# Editing a nanobody against a heavy metal transporter

The starting design is a 126-residue nanobody that sets all three CDR loops against a heavy metal transporter sequence from an Actinomycetes bacterium. All structures and binding effects here are computed, and none is measured.

Target sequence: MNTTTSFAIIGMTCGHCVSVVTRALTDLPGFVSVDVELVPGGPSPITLISQEPVASADFAKLIETLIDQEGYEVAWS

Starting nanobody: QVQLVESGGGLVQAGDSLRLSCAASGRTSRTLTMAWFRQAPGKEREFVAAIILIIERPYYADSVRGRFTISKDNAKNTVNLRMNSLKSEDTAIYYCAAFSGVGLSKIQDPRNVDYWGQGTQVTVSS

Here is the predicted structure of the unmutated complex.
Amino acid sequence: MNTTTSFAIIGMTCGHCVSVVTRALTDLPGFVSVDVELVPGGPSPITLISQEPVASADFAKLIETLIDQEGYEVAWS
Amino acid sequence: QVQLVESGGGLVQAGDSLRLSCAASGRTSRTLTMAWFRQAPGKEREFVAAIILIIERPYYADSVRGRFTISKDNAKNTVNLRMNSLKSEDTAIYYCAAFSGVGLSKIQDPRNVDYWGQGTQVTVSS
Repeated sequence: MNTTTSFAIIGMTCGHCVSVVTRALTDLPGFVSVDVELVPGGPSPITLISQEPVASADFAKLIETLIDQEGYEVAWS
Repeated sequence: QVQLVESGGGLVQAGDSLRLSCAASGRTSRTLTMAWFRQAPGKEREFVAAIILIIERPYYADSVRGRFTISKDNAKNTVNLRMNSLKSEDTAIYYCAAFSGVGLSKIQDPRNVDYWGQGTQVTVSS
């Protein structure tokens, strides 16, 4: 069963940023797909689909860790 | 520049328990996962257990599930492997491994290991 996780990333300004973020997110346990809608200068919406049965709080920690390591910030709704 | 030092290996009898420890030192800020692999004589290194450090989520090979427990000691920057109900087929050199990633297929593949420990021998006699 697939799980959809929605959030935004602050600090992306170009296509290279999208590639870096996308590559980082593919490392998540149970990764299936990611869609990034680049909004330069603002929160860029992310839709992530995964199958890993990890608690939502733990999954959020992993997302934040992977994104922070690349120099960006996660924004949760 | 991460150093991994294993301890706790030895000679035991079938049915016994052992606890392995792996101490990590150096620039550990990019280490996200630690794992144990083992190599029996004449075989390739195989995955035993891993733990994603920040969420403390363990994963196990099928052959050890229910008998081995991997855990993290936050105060000592160490990862432990408690091995219960040991069998002769558990005889191997056990290696601590460190990864910069968290992907399940990557952390079960010895080719993706960033740093290895020196290994500690576990011998299980009948």

Numbering is sequential along each chain. In CDR3, Val102 and Gly103 hydrogen-bond through their backbones to target Asp27, while Leu104 rests on target Pro29. In CDR2, Ile55 lies against the target's helical Asp58, Lys61 and Leu62, and Arg57 forms a salt bridge with target Glu52. Leu32 of CDR1 meets target Gln69.

Each mutant is built from and compared with the best design so far, called the reference.

## Mutant 1: I52Q+I55L

In CDR2, Ile52 grazes target Pro29 and Leu62, while Ile55 sits against the helix. Placed in the reference, I52Q+I55L shifts predicted binding very unfavorably. No reliable pose emerges, so contacts cannot show whether the added polarity or the altered branching is responsible.

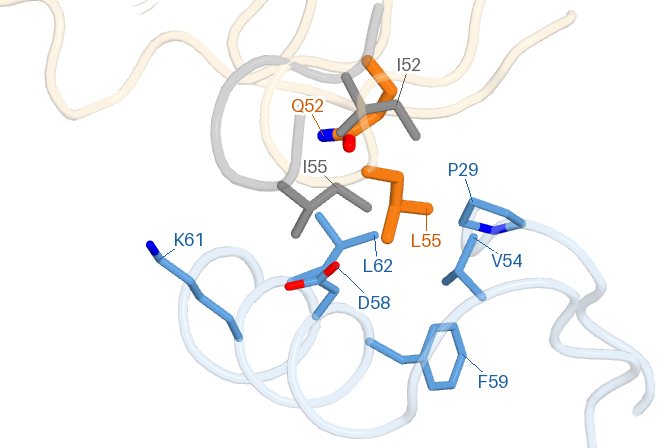
I52Q+I55L near target Pro29, Asp58, Lys61 and Leu62, with old side chains gray, new ones orange and target residues blue. Here and below, any dashes link polar atoms that lie close in one sampled model; the text counts only contacts that most of the models share.

## Mutant 2: G103S+K106Y

In CDR3, Gly103 bonds to target Asp27, which Lys106 only brushes. With G103S+K106Y, predicted affinity decreases relative to the reference. Ser103 touches Asp27 without the hydrogen bonds, and Tyr106 finds no steady partner. Binder Arg57 also loses its salt bridge. These losses apparently outweigh new bonds from binder Arg30 to target Gln69 and Glu70.

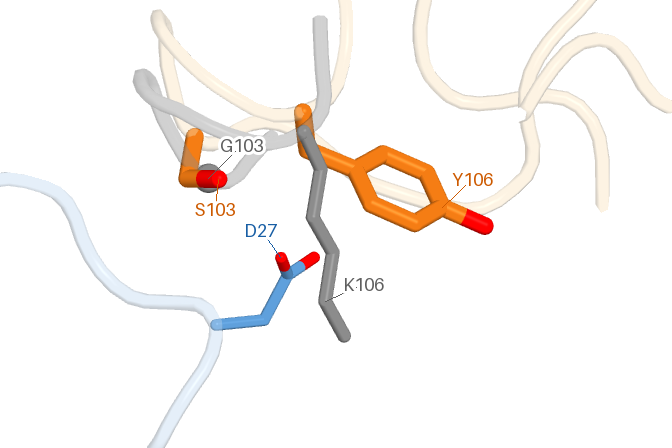
G103S+K106Y beside target Asp27.

## Mutant 3: R57F+G103N

Binder Arg57 pairs with target Glu52, and Gly103 holds target Asp27 by backbone alone. The predicted outcome for R57F+G103N is a gain, and both edits enter the reference. Phe57 trades the salt bridge for nonpolar contact with target Pro53 and Val54. Asn103 keeps the backbone bonds and adds packing against Asp27. Either change could supply the benefit.

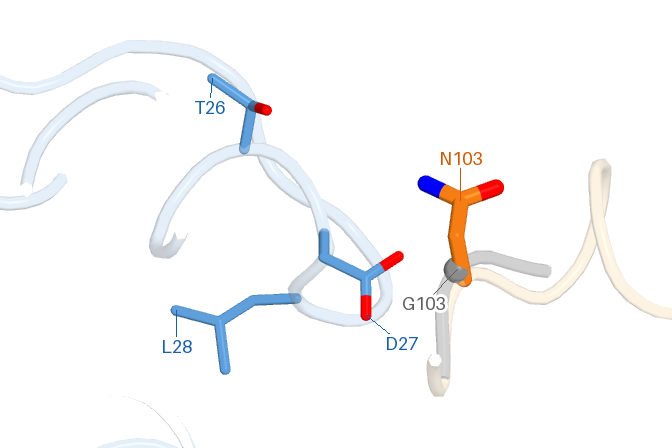
G103N beside target Thr26, Asp27 and Leu28.

## Mutant 4: S29G+L32F

In CDR1, Ser29 skims target Gln69 and Leu32 leans on it. S29G+L32F shifts modelled binding unfavorably. Phe32 spreads across target Thr65, Leu66 and Gln69, while Gly29 makes no lasting contact. Glycine may loosen the loop, or the ring may fit poorly despite its wider reach.

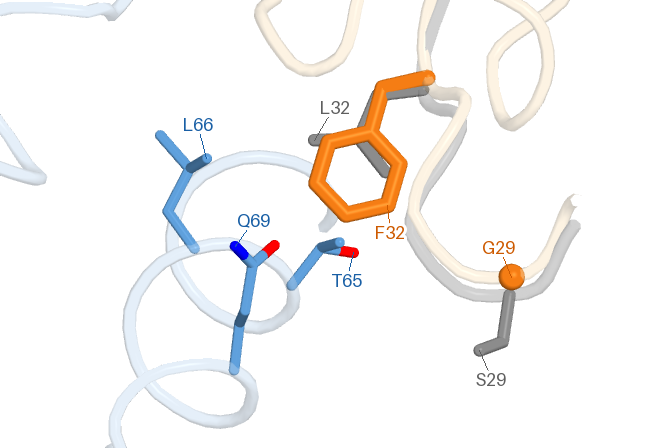
S29G+L32F near target Thr65, Leu66 and Gln69.

## Mutant 5: S29T+N103L

Binder Ser29 lightly touches target Gln69, and Asn103 bonds to target Asp27. With S29T+N103L, computed affinity falls far below the reference, and no dependable pose is found. Leucine may be a poor neighbor for the charged aspartate, but its effect cannot be separated from threonine's.

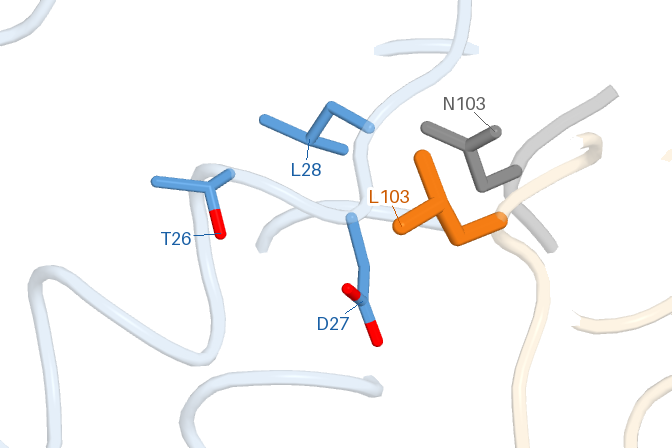
N103L beside target Thr26, Asp27 and Leu28.

## Mutant 6: I55W

In the reference, Ile55 nestles among target Val54, Asp58, Lys61 and Leu62. The predicted outcome for I55W is a large loss. The binder has no convincing placement, plausibly because the indole ring is too bulky for the space isoleucine fills.

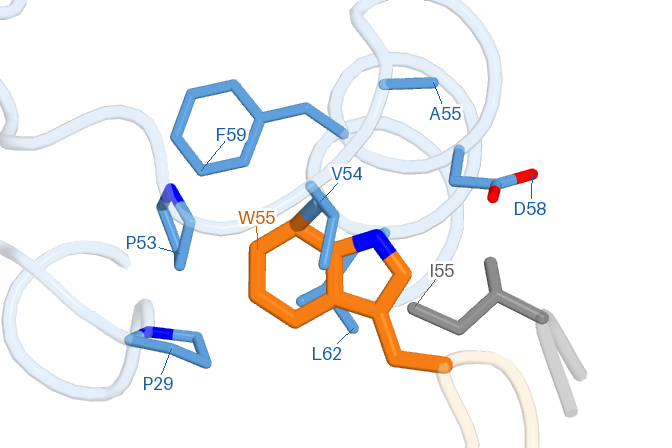
I55W among target Val54, Asp58, Phe59 and Leu62.

## Mutant 7: I55K+F57M

Binder Ile55 contacts the helix, and Phe57 covers target Pro53 and Val54. I55K+F57M shifts predicted binding sharply for the worse, leaving the pose uncertain. Burying a charge near target Leu62 and Lys61 could be costly, as could removing the aromatic ring.

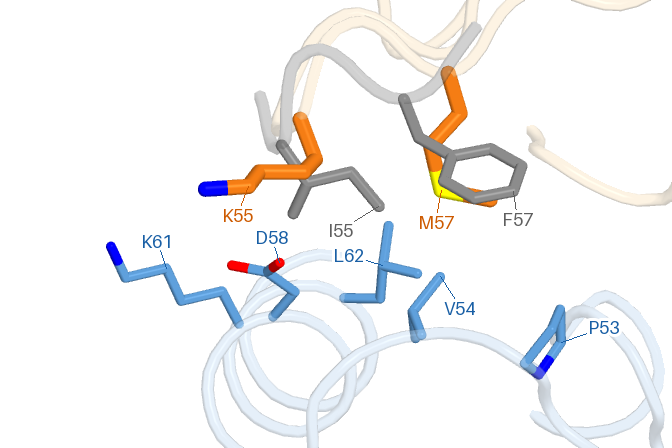
I55K+F57M near target Pro53, Val54, Asp58, Lys61 and Leu62.

## Mutant 8: I54V+G101R

Ile54 of CDR2 touches target Lys61, Leu62 and Thr65, while Gly101 of CDR3 scarcely reaches target Asp27. With I54V+G101R, predicted affinity increases, and both edits are carried forward. The binder's smaller Val54 retains only Lys61, and Arg101 lies against Asp27, bringing positive charge to an acidic residue, which may explain the gain. Binder Asn103 adds a hydrogen bond to the backbone of target Leu28, while Phe57 leaves target Pro53.

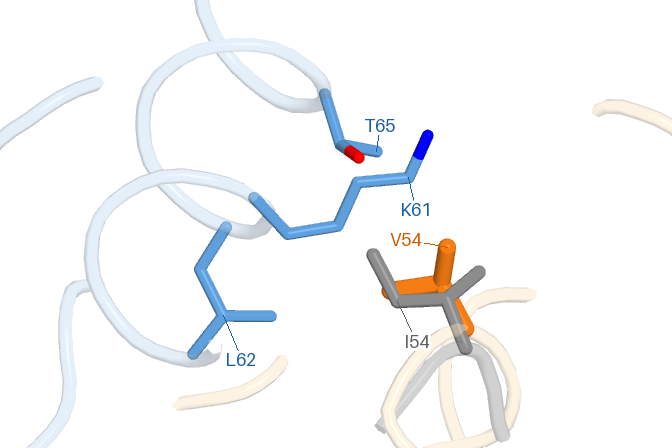
I54V beside target Lys61, Leu62 and Thr65.

## Mutant 9: K106A

Binder Lys106 makes only glancing contact with target Asp27. The computed outcome for K106A is a gain, and this mutant becomes the reference. Ala106 has no steady target contact, so the effect seems indirect. Binder Arg101 now forms a salt bridge with Asp27 and Ser29 gains a backbone hydrogen bond to target Gln69, although Asn103 loses its bond to target Leu28. Removing a nearby positive charge may help the arginine settle.

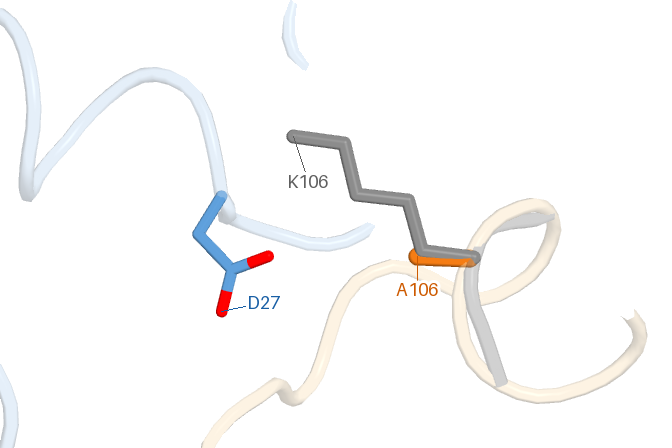
K106A near target Asp27.

## Mutant 10: S29T

Binder Ser29 now bonds through its backbone to target Gln69. S29T shifts predicted binding very unfavorably. Thr29 loses that contact and the pose moves. Binder Arg101 leaves target Asp27 for Gln69, and Val102 loses its hydrogen bond. New packing on target Leu62 and Pro29 does not compensate. Threonine's branch close to the backbone may disturb the shape of CDR1.

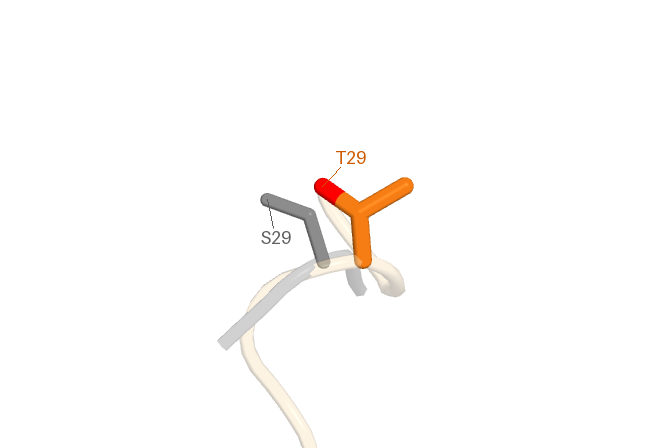
S29T, with the old binder laid onto the new pose and no target residue close enough to draw.

## Mutant 11: R101G

Binder Arg101 both lies against target Asp27 and pairs with its charge. With R101G, expected affinity decreases. Glycine hardly reaches the aspartate, so this single reversal supports a contribution from the arginine side chain itself.

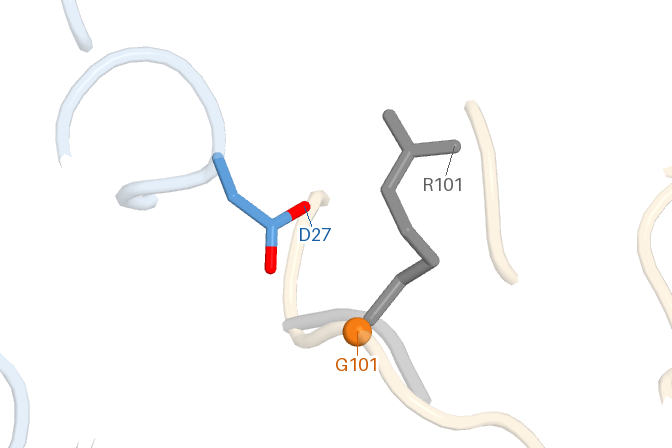
R101G beside target Asp27.

## Mutant 12: R30Y+N103S

In the reference, Arg30 of CDR1 bonds to the backbone of target Gln69 and forms a salt bridge with target Glu70, while Asn103 holds target Asp27. The predicted outcome for R30Y+N103S is a large loss, with no trustworthy pose. Tyrosine cannot replace the salt bridge, and serine at 103 lacks the backbone bonds in mutant 2, so both polar anchors may suffer.

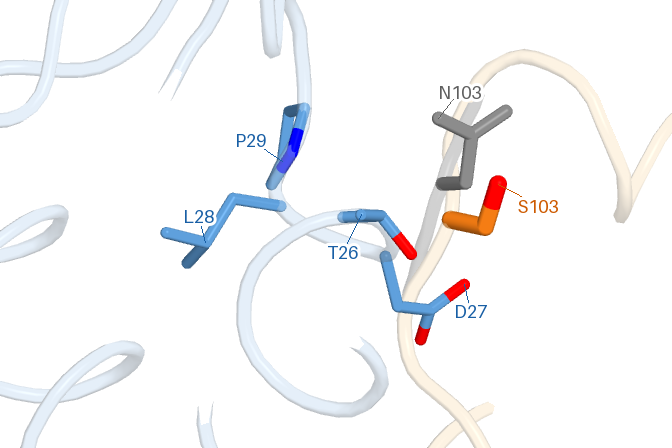
N103S near target Asp27 and Leu28, with the mutant laid onto the earlier design's pose.

## Mutant 13: F57R+V102F

Binder Phe57 rests on target Val54, and Val102 touches and bonds to target Asp27. F57R+V102F shifts modelled binding unfavorably. Arg57 regains target Glu52, to which binder Tyr59 also bonds, and Phe102 extends to target Pro29, Leu62, Thr65 and Leu66. However, binder Ser29 and Leu32 lose target Gln69, and binder Val54 loses target Lys61. The ring at 102 may wedge the other loops away.

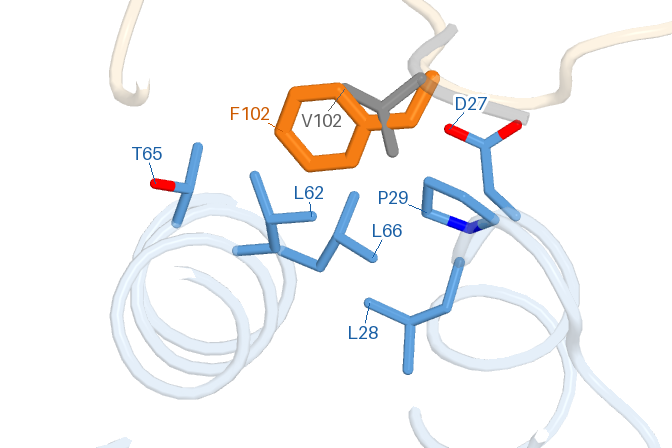
V102F among target Asp27, Pro29, Leu62, Thr65 and Leu66.

## Mutant 14: S29I+I55V

Binder Ser29 bonds to target Gln69, and Ile55 lies on target Asp58, Lys61 and Leu62. With S29I+I55V, predicted affinity drops steeply and no clear pose remains. Isoleucine branches as threonine does, while valine may underfill the site on the helix. Either could be responsible.

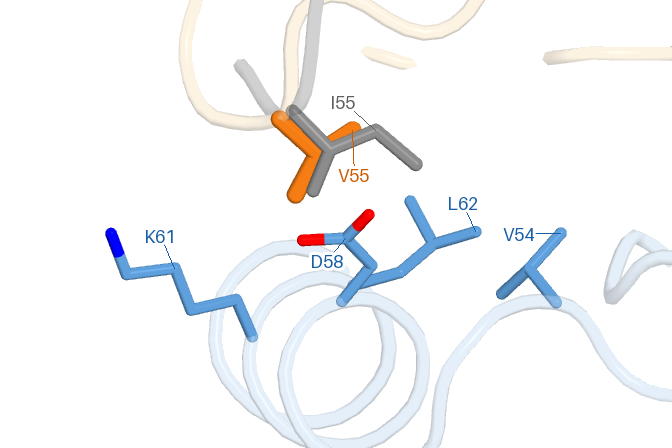
I55V near target Val54, Asp58, Lys61 and Leu62.

## Mutant 15: S29P

The backbone of binder Ser29 ties CDR1 to target Gln69. The computed outcome for S29P is a large loss. The proline makes no steady contact and the binder repositions, with Arg101 moving from target Asp27 to Gln69 and Glu70. Binder Leu32 and Val54 lose their packing. Proline restricts the backbone and lacks an amide hydrogen, and either property could upset this loop.

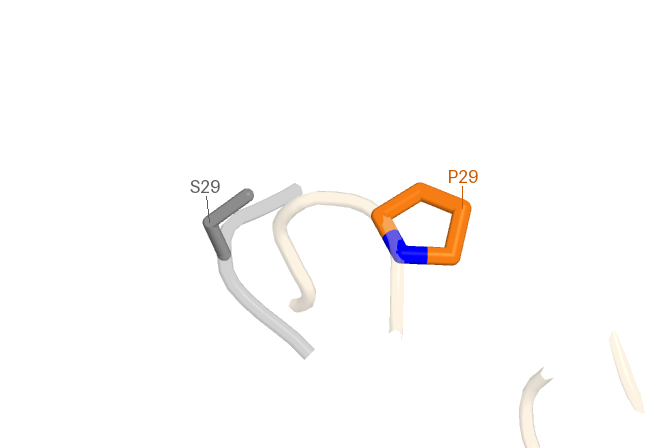
S29P, with the old binder laid onto the new pose and no target residue within drawing range.

## Mutant 16: V102F+N103G

Binder Val102 and Asn103 each touch and hydrogen-bond to target Asp27. V102F+N103G shifts predicted binding unfavorably. The bonds survive, but Gly103 gives up asparagine's packing. Phe102 spreads as in mutant 13, and again binder Ser29 and Val54 lose their contacts. The repetition implicates phenylalanine, although each of these mutants also reverses an edit from mutant 3.

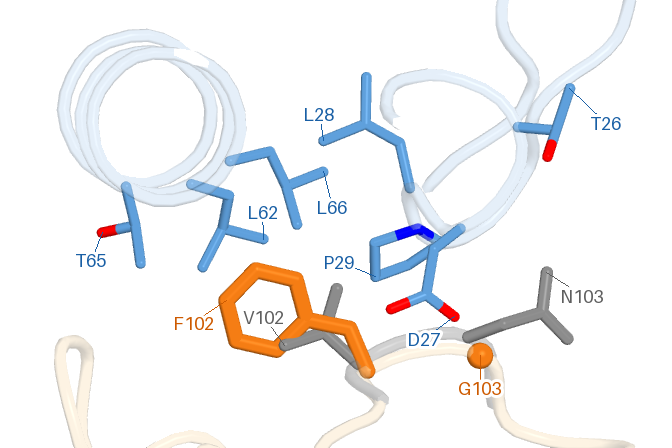
V102F+N103G near target Asp27, Pro29, Leu62, Thr65 and Leu66.

## Mutant 17: I55W

Binder Ile55 still meets target Asp58, Lys61 and Leu62, now with a smaller neighbor at binder position 54. With I55W, predicted affinity is far lower than the reference's, and the pose is unresolved. The edits kept since mutant 6 apparently make no room for tryptophan.

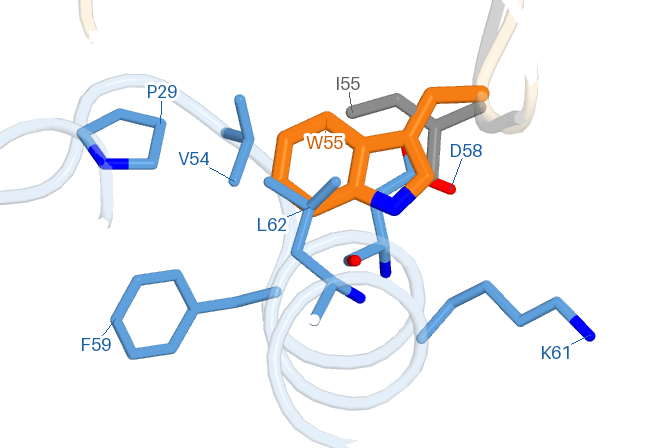
I55W near target Asp58, Lys61 and Leu62, with the mutant laid onto the earlier design's pose.

## What the target wants from a binder

The best design is mutant 9, carrying I54V+R57F+G101R+G103N+K106A. It is predicted to bind far better than the start, with a confidently modelled interface.

Final nanobody: QVQLVESGGGLVQAGDSLRLSCAASGRTSRTLTMAWFRQAPGKEREFVAAIILVIEFPYYADSVRGRFTISKDNAKNTVNLRMNSLKSEDTAIYYCAAFSRVNLSAIQDPRNVDYWGQGTQVTVSS

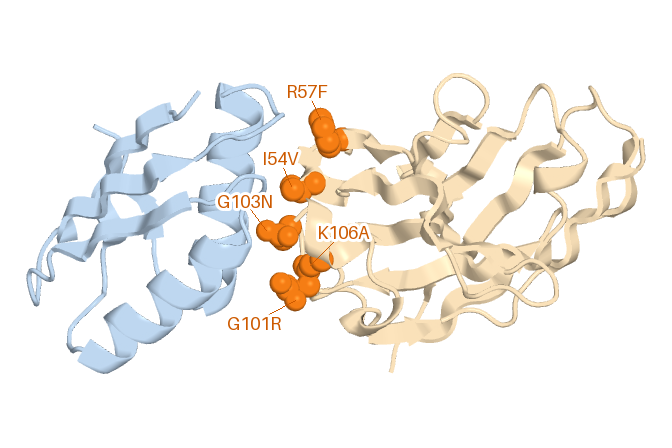
The final complex, with the target pale blue, the binder pale orange and side chains that differ from the start as orange spheres.

The predictions favor a CDR3 organized around target Asp27. Arg101 supplies the opposite charge, while Val102 and Asn103 supply backbone hydrogen bonds and compact packing. Nonpolar Leu104 covers target Pro29, and alanine is preferred to lysine at 106.

In CDR2, they favor a medium-sized, nonpolar Ile55 against the helix, flanked by binder Val54 and Phe57, though neither flanking edit is tested alone. In CDR1, they favor small, unbranched Ser29 and aliphatic Leu32 at target Gln69, with positive Arg30 at target Glu70.

The clearest things to avoid are tryptophan at 55, threonine or proline at 29, and removal of the arginine at 101. Paired edits also caution against other replacements at 55 and against phenylalanine at 32 or 102, where touching more of the target accompanies weaker predicted binding.